Our target is a Nudix hydrolase domain-containing protein from Actinomycetes. The site we are looking at spans strands, helices and loops, and it mixes aromatic side chains with many acidic ones and a few arginines. Nothing here has been assayed: every structure and every effect on binding is a model's prediction.

Here is the target: MVSPHDRYPLLFAPQRWEWAGVDARFSVRPPEDRLVTNVHVVGFAGDEVVLCRDGRDVWFLPGGTREPGETVSECAARELHEEAGAVLRGPLYVIGAHHAVSDRPAPYRPHQPHPEMAWLWCYAEVSVERPPANPDDGETVLEVRAHPLDEARRLLLTDAPWYPELVSLAAAQRATNTAPPL

And here is the starting binder, a nanobody: QVQLQESGGGLVQAGGSLRLSCAASGRTFSLELMGWYRQAPGKEREFVATIFIGGNTNYADSVKGRFTISRDNAKNTVYLQMNSLKPEDTAVYYCAAATRRSLRRPGSPRIFDYWGQGTQVTVSS

Folding the sequences together gives this model.
């Protein structure tokens, strides 16, 4: 049996996020809820993947920072609405997470877990129903579109070489119904 | 649009000091993270230091104890105080900034939305 690590070597490769003083590694193991600081979604609209495009002409997957008091499900739903104008059409399934360890003495925000944190990746069935809400906290999402899997992988490659592997893993888990529900 | 303008570079003898400044202008989103990177000829751009809006800092090991990053949020300006300079610190120094929305994409090499044009620092022996 080929392990996910062997099939998706760029995704599972250790990373250093020097801008945050953090070492990160992807795992399919669901993180403890209290560690989840960020939630991201591979949204499937039928057999296509929902992507967002910003003013830098970069395509990305919707997601973001969990707010204080927010559940993971609430964060996922809010980010889908804000960035993609999308709604969930079923449960969230855990693809995995970047498990991160900070070498800093304190978290960069007081409420965040430290020194361990997790950036969670989920997939879900979604419907794009309206324009993105575009709150005033950054660059505007200019376009939202569902793409066939191969095109989504191609568009995401310009951001990081492991993003196509993440999307492929999500699609494989969905096809075999092997990802745990949130 | 946010524009970043560096100043304070120049020529200095080894053991000397310089202070770099970078002022952000344009649209006024919160610049959650500001920082400095540097690039020597023939080398890849490398991390120097970052500072979050709340004051938390990170430094490359090669500059710890010699460089201090700080920011003035009222002026949207980040500073790099460089002490005990060495010839290997010779590089173009780039200011970088990220919004709160950009920090929503962890693990991306494009975490920083905005970059300055760079300022040359030359440390002679």

Numbering runs sequentially along each chain, with no antibody scheme. Each step mutates the incumbent, our best design so far, and only an improvement replaces it.

We begin with T57G, L103W and P106K, a predicted loss for binding. Gly57 in CDR2 keeps its backbone hydrogen bond, and Trp103 in CDR3 still rests on target Trp19. Lys106 reaches target Asn38 but gives up the proline's contact with His40. A flexible, charged side chain may fit poorly among these rings.

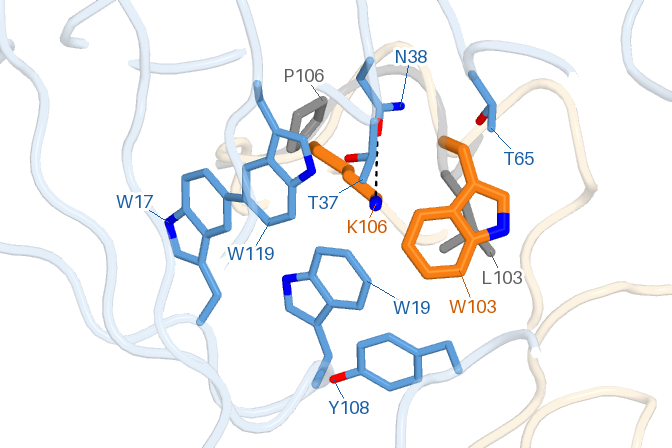
P106K and L103W, with old side chains gray, new ones orange, and target residues, including Trp17, Trp19, Asn38 and Trp119, blue. These views use one predicted model apiece and draw its polar contacts as dashes; the text goes by what most predictions agree on, which may be fewer bonds.

Next come L103I, R104Y and R110K, a form predicted to perform on a par with the incumbent. The binder's Tyr104 loses the salt bridge to target Glu83, but keeps the backbone hydrogen bond to His40, lies against Gly64 and Thr65, and bonds to Arg109. Those contacts may compensate, while the other two mutations preserve their old partners.

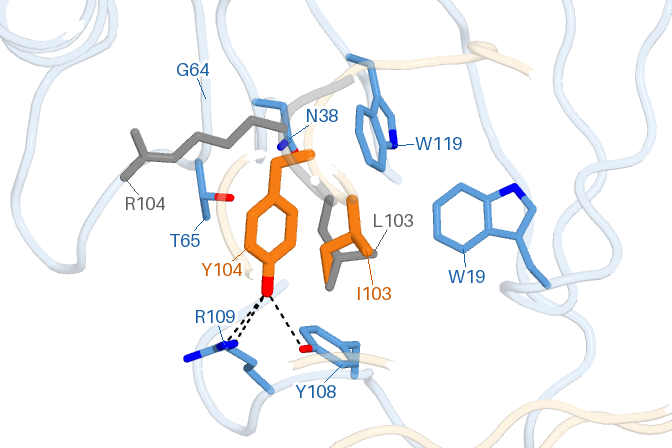
R104Y and L103I near target Trp19, Gly64, Thr65 and Arg109.

Judged against the incumbent, F52H, N58D, T99S and F112I confer greatly diminished predicted binding. The model cannot place this variant reliably, so we have only the old contacts. The binder's Phe52, Asn58 and Phe112 all engage target Trp19, and disturbing them together plausibly loosens that hold.

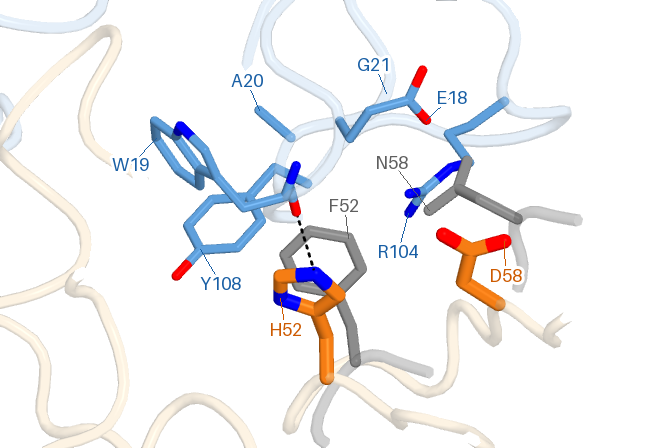
N58D and F52H beside target Trp19, Ala20, Arg104 and Tyr108.

With F52Y, N58S and R110E, predicted affinity goes sharply down. Again there is no trustworthy pose. Serine may be too short to link the target's Trp19 backbone and Arg104 as asparagine does, and Glu110 would bring negative charge near target Asp159.

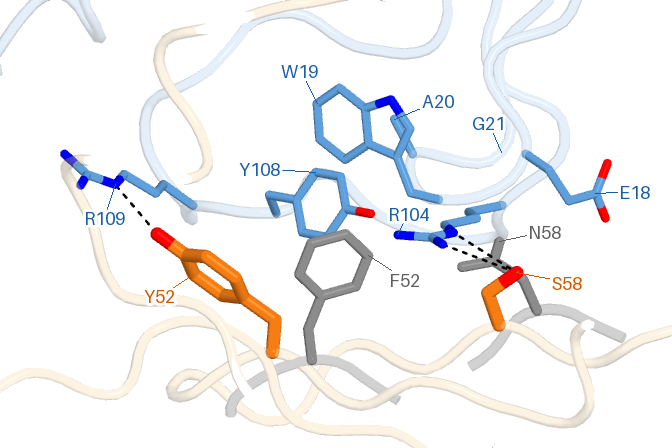
N58S and F52Y with target Trp19, Ala20, Arg104 and Tyr108.

Now N58D, R105K and G107E: computed binding deteriorates badly. The binder's placement is uncertain, so any explanation is tentative. Besides altering Asn58's hydrogen bonding, we put a charged side chain where a glycine's backbone bonds to target Trp162, and there may be little room.

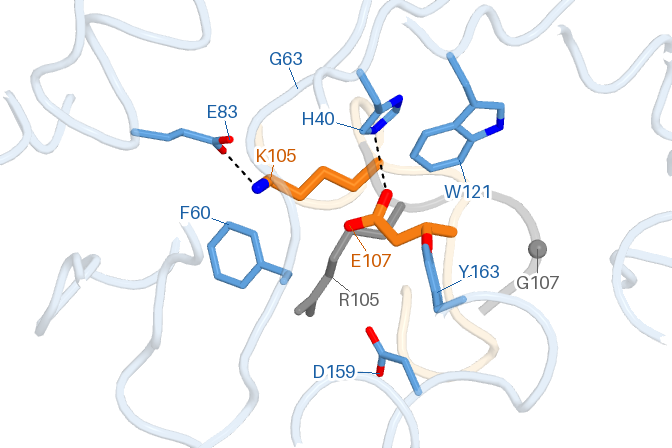
R105K and G107E near target Phe60, Asp159 and Tyr163.

The combination N56I, R100H and L103P is a predicted gain for binding. Ile56 trades hydrogen bonds to the target's backbone for packing against its Arg104 and Pro105, while keeping Tyr108. His100 replaces salt bridges to target Glu67 and Asp137 with hydrogen bonds, and Pro103 touches target Trp119 as well as Trp19. Broader packing and a stiffer CDR3 may both help. All three mutations go forward.

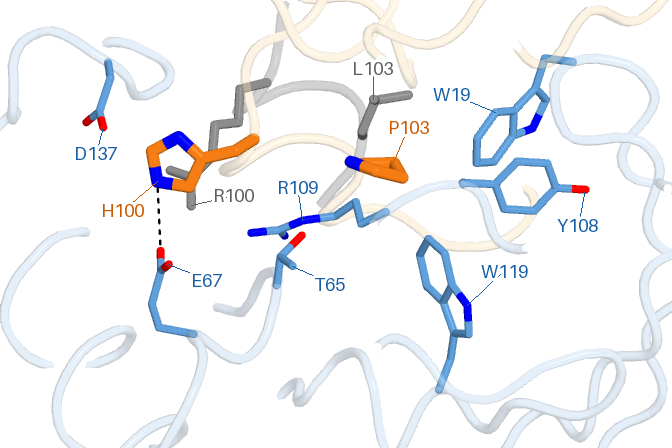
R100H and L103P with target Trp19, Glu67, Trp119 and Asp137.

Against the target, the form with E32D, F52L, H100E and R110F is expected to perform far worse than the new incumbent. No dependable structure emerges. Glu100 would face the target's acidic Glu67 and Asp137, Asp32 has less reach toward target Arg109, and Leu52 removes a ring from beside target Trp19. Any of these could contribute.

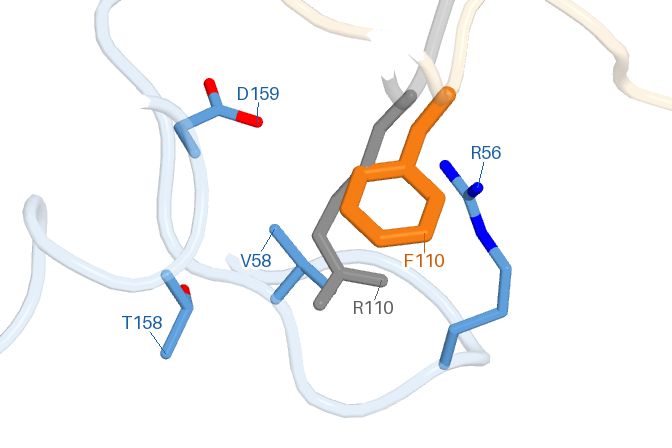
R110F near target Arg56, Val58, Thr158 and Asp159.

Taken together, L33I, H100R, S102H and D113P confer improved binding in the model. Ile33 stays on target Trp19, while His102 and the restored Arg100 only graze the target. The clearest change is that Pro113 keeps the contact with target Glu139 without the aspartate's negative charge. Relief of repulsion is a reasonable guess, though this step cannot isolate it. This design becomes the incumbent.

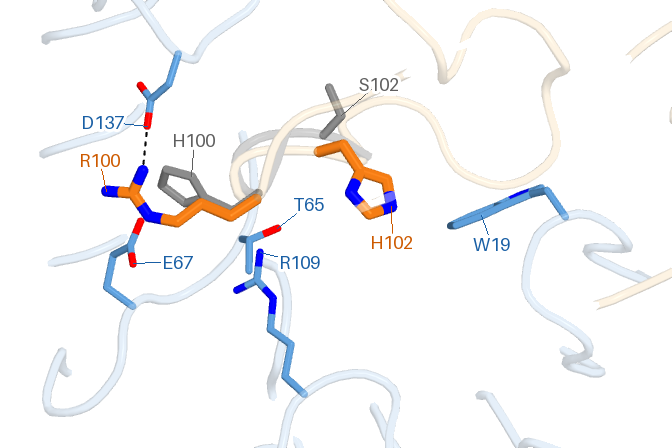
H100R and S102H beside target Thr65, Glu67 and Arg109.

With R105M, P109F and R110H, predicted affinity goes up. Met105 removes a positive charge near target Arg56 and settles against Tyr163 as well as Phe60, rings that suit its nonpolar side chain. Phe109 lies on target Asp159 and bonds to it through the backbone, where proline had no stable contact. His110 hydrogen-bonds to target Arg56. Each could help, and we keep all three.

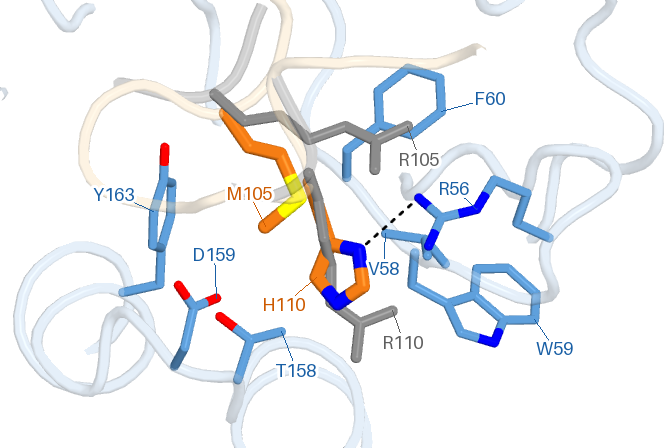
R105M and R110H with target Arg56, Val58, Phe60 and Tyr163.

The set R104L, F112L and P113Y is a large predicted loss. The binder's Arg104 had bonded to target His40, Glu83 and Glu139; leucine makes none of these bonds and turns up at Trp19. Leu112 moves from target Trp19 to Arg56, and Met105 leaves target Phe60, suggesting that the whole loop sits differently.

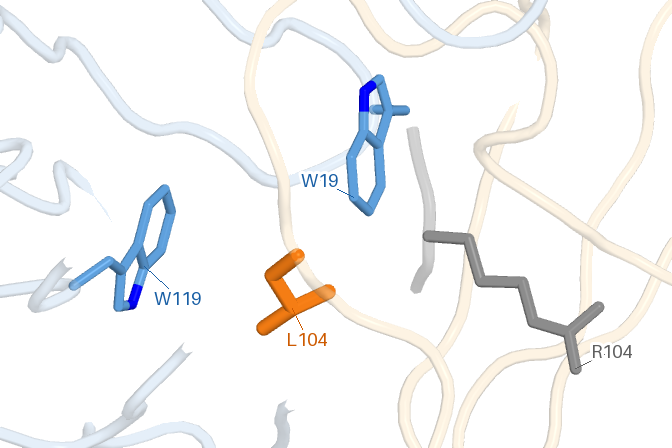
R104L near target Trp19 and Trp119, with the old binder laid onto the new pose.

The form carrying F29S, R104G and G107P performs far worse than the incumbent in the model. Ser29 in CDR1 loses the phenylalanine's contact with target Asp137. Gly104 gives up the arginine's network for a backbone bond to target Trp119. Pro107 does gain packing on target Trp17 and Trp19, but apparently too little to compensate.

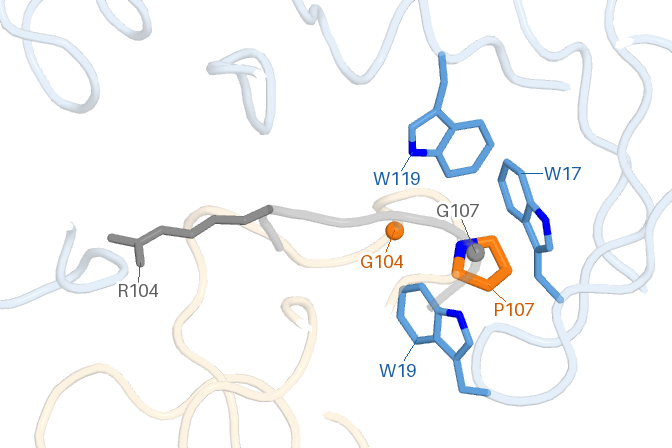
R104G and G107P near target Trp17, Trp19 and Trp119, with the old binder laid onto the new pose.

Judged against the incumbent, F52Y, I56V and Y114Q confer much weaker predicted binding. Tyr52 keeps target Tyr108 but loses Trp19 and Ala20, and the shorter Val56 no longer reaches target Ala106. Tyr114 had only a light contact to lose. Perhaps even an added hydroxyl upsets the fit at position 52.

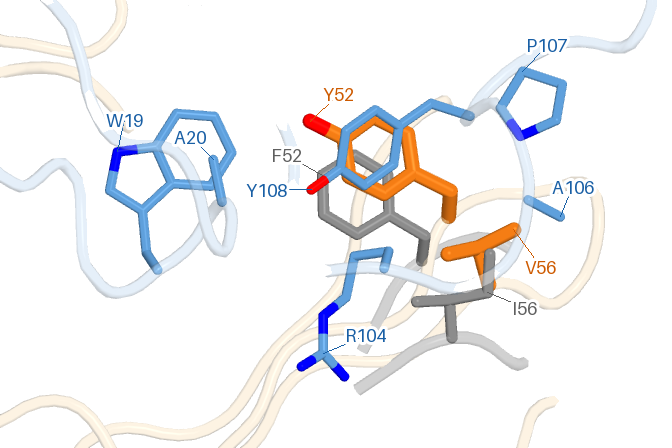
I56V and F52Y with target Trp19, Ala20, Ala106 and Tyr108.

For F29S, H102G, R104G and P106G, expected affinity falls. Ser29 again lets go of the target, and the new glycines merely brush it. Gone are the binder's Arg104 salt bridge and Pro106's snug seat among target Trp17, Trp119 and Trp121. So much glycine probably also makes CDR3 harder to hold in shape.

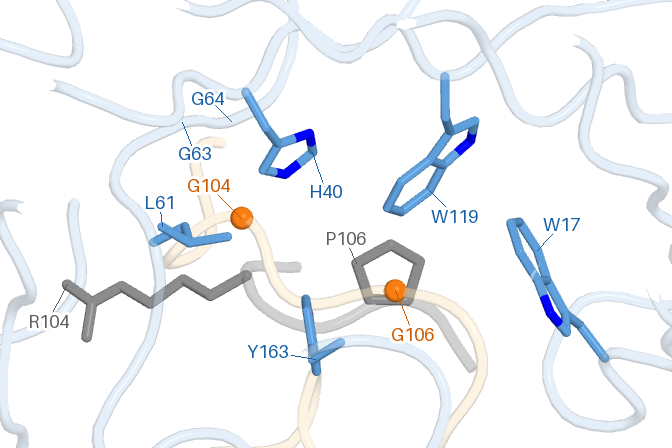
R104G and P106G near target Trp17, His40, Trp119 and Tyr163.

Then F52L, H110F and P113A: modelled binding deteriorates steeply. Leu52 loses target Trp19 and Ala20, and nearby Thr57 and Asn58 lose their hydrogen bonds to target Arg104. Phe110 cannot make the histidine's bond to target Arg56, while Ala113 still touches target Glu139. The damage may thus be shared between CDR2 and CDR3.

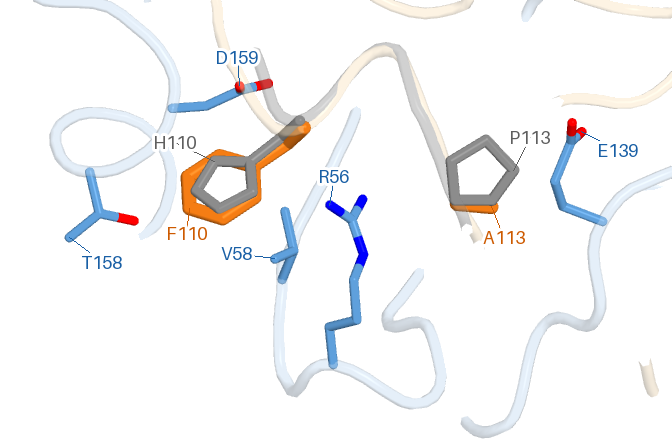
H110F and P113A beside target Arg56, Val58, Glu139 and Asp159.

Combining R104G, M105R, P106G and F109R is a loss for predicted binding. Arg105 gains a salt bridge to target Glu139, and the binder's Arg109 retains a backbone bond to target Asp159. But the glycines again forfeit the polar network and tryptophan packing, which new arginines elsewhere seem unable to replace.

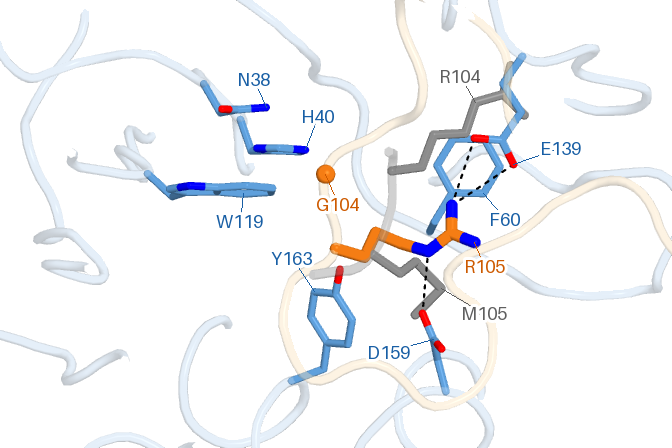
R104G and M105R with target His40, Phe60, Glu139 and Tyr163.

Against the target, the F29H, N58E and H102Q form is predicted to do far worse than the incumbent. Glu58 makes a salt bridge to target Arg104, yet loses asparagine's hydrogen bonds to Tyr108 and the backbone of Trp19 and Gly21. An amide can donate hydrogen bonds and a carboxylate cannot, which may matter here. His29 also slips off target Asp137, while position 102 remains marginal.

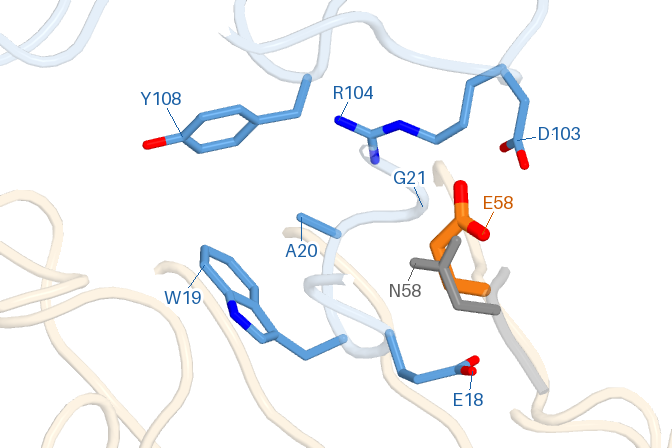
N58E among target Trp19, Gly21, Asp103, Arg104 and Tyr108.

Together, F52I, R101H, P106Y and F109K confer severely diminished binding in the model. We get no reliable complex to inspect. Isoleucine removes the ring at 52, histidine probably forfeits Arg101's salt bridge to target Glu82, and tyrosine may be too bulky for the proline's seat.

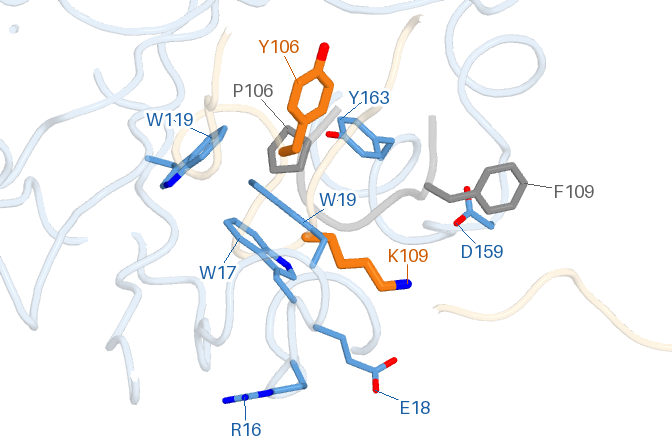
P106Y and F109K near target Trp17, Trp119 and Asp159, with the variant laid onto the earlier design's pose.

With R101H, M105T, F109W and H110N, predicted affinity goes down. His101 exchanges the salt bridge to target Glu82 for hydrogen bonds to Glu67 and Asp137. Thr105 leaves target Phe60, Trp109 leaves target Asp159, and Asn110 keeps a bond to target Arg56. The binder's Arg104 also loses its bridge to Glu83, so weaker pairing with the target's acids may contribute.

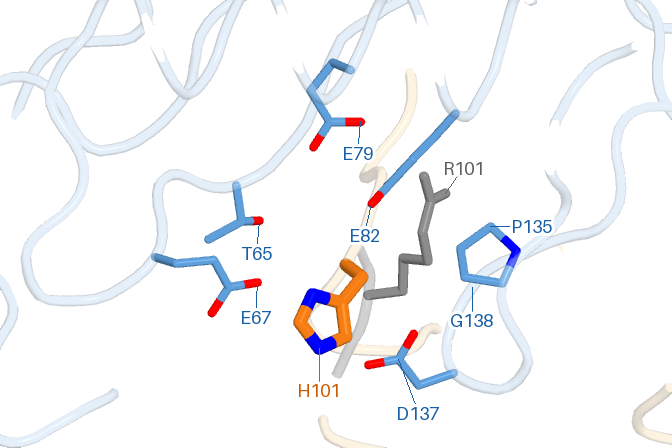
R101H with target Glu67, Glu82, Pro135 and Asp137.

That leaves the design from step nine as the best overall, predicted to bind far better than the start, with a confidently modelled interface. It carries L33I, N56I, S102H, L103P, R105M, P109F, R110H and D113P; position 100 has returned to arginine.

Here is its sequence: QVQLQESGGGLVQAGGSLRLSCAASGRTFSLEIMGWYRQAPGKEREFVATIFIGGITNYADSVKGRFTISRDNAKNTVYLQMNSLKPEDTAVYYCAAATRRHPRMPGSFHIFPYWGQGTQVTVSS

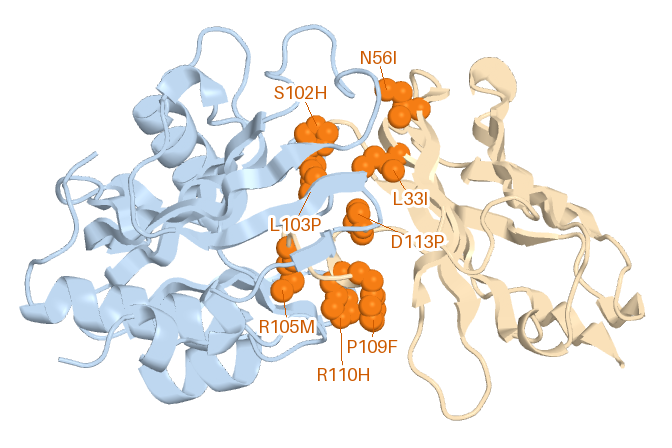
The whole final complex, with the target pale blue, the binder pale orange, and side chains that differ from the start as orange spheres.

So what does this target want? Mutations always came in groups, so our lessons about single positions are inferences. The predictions favor a hydrophobic surround for target Trp19, supplied by the binder's Ile33, Phe47, Phe52, Ile111 and Phe112, with Asn58's amide bonding to the adjacent target backbone. Every variant that replaces Phe52 or Asn58 fares far worse, even when the replacement is conservative.

In CDR3, they favor Arg101 facing target Glu82, a compact proline at 106 among the tryptophans, and a large side chain with a polar tip at 104. Arginine serves there and tyrosine appears tolerated, whereas leucine and glycine appear only in losing designs. Around that core, the favored combinations have nonpolar packing at 56 and 105, prolines at 103 and 113, phenylalanine at 109 and a hydrogen-bonding histidine at 110.

The things to avoid, on these predictions, are acids at 58, glycines in place of CDR3's anchoring side chains, and like charges facing target Arg56 or Glu139. Even on this acid-rich site, a new salt bridge seems a poor trade for established packing and hydrogen bonds.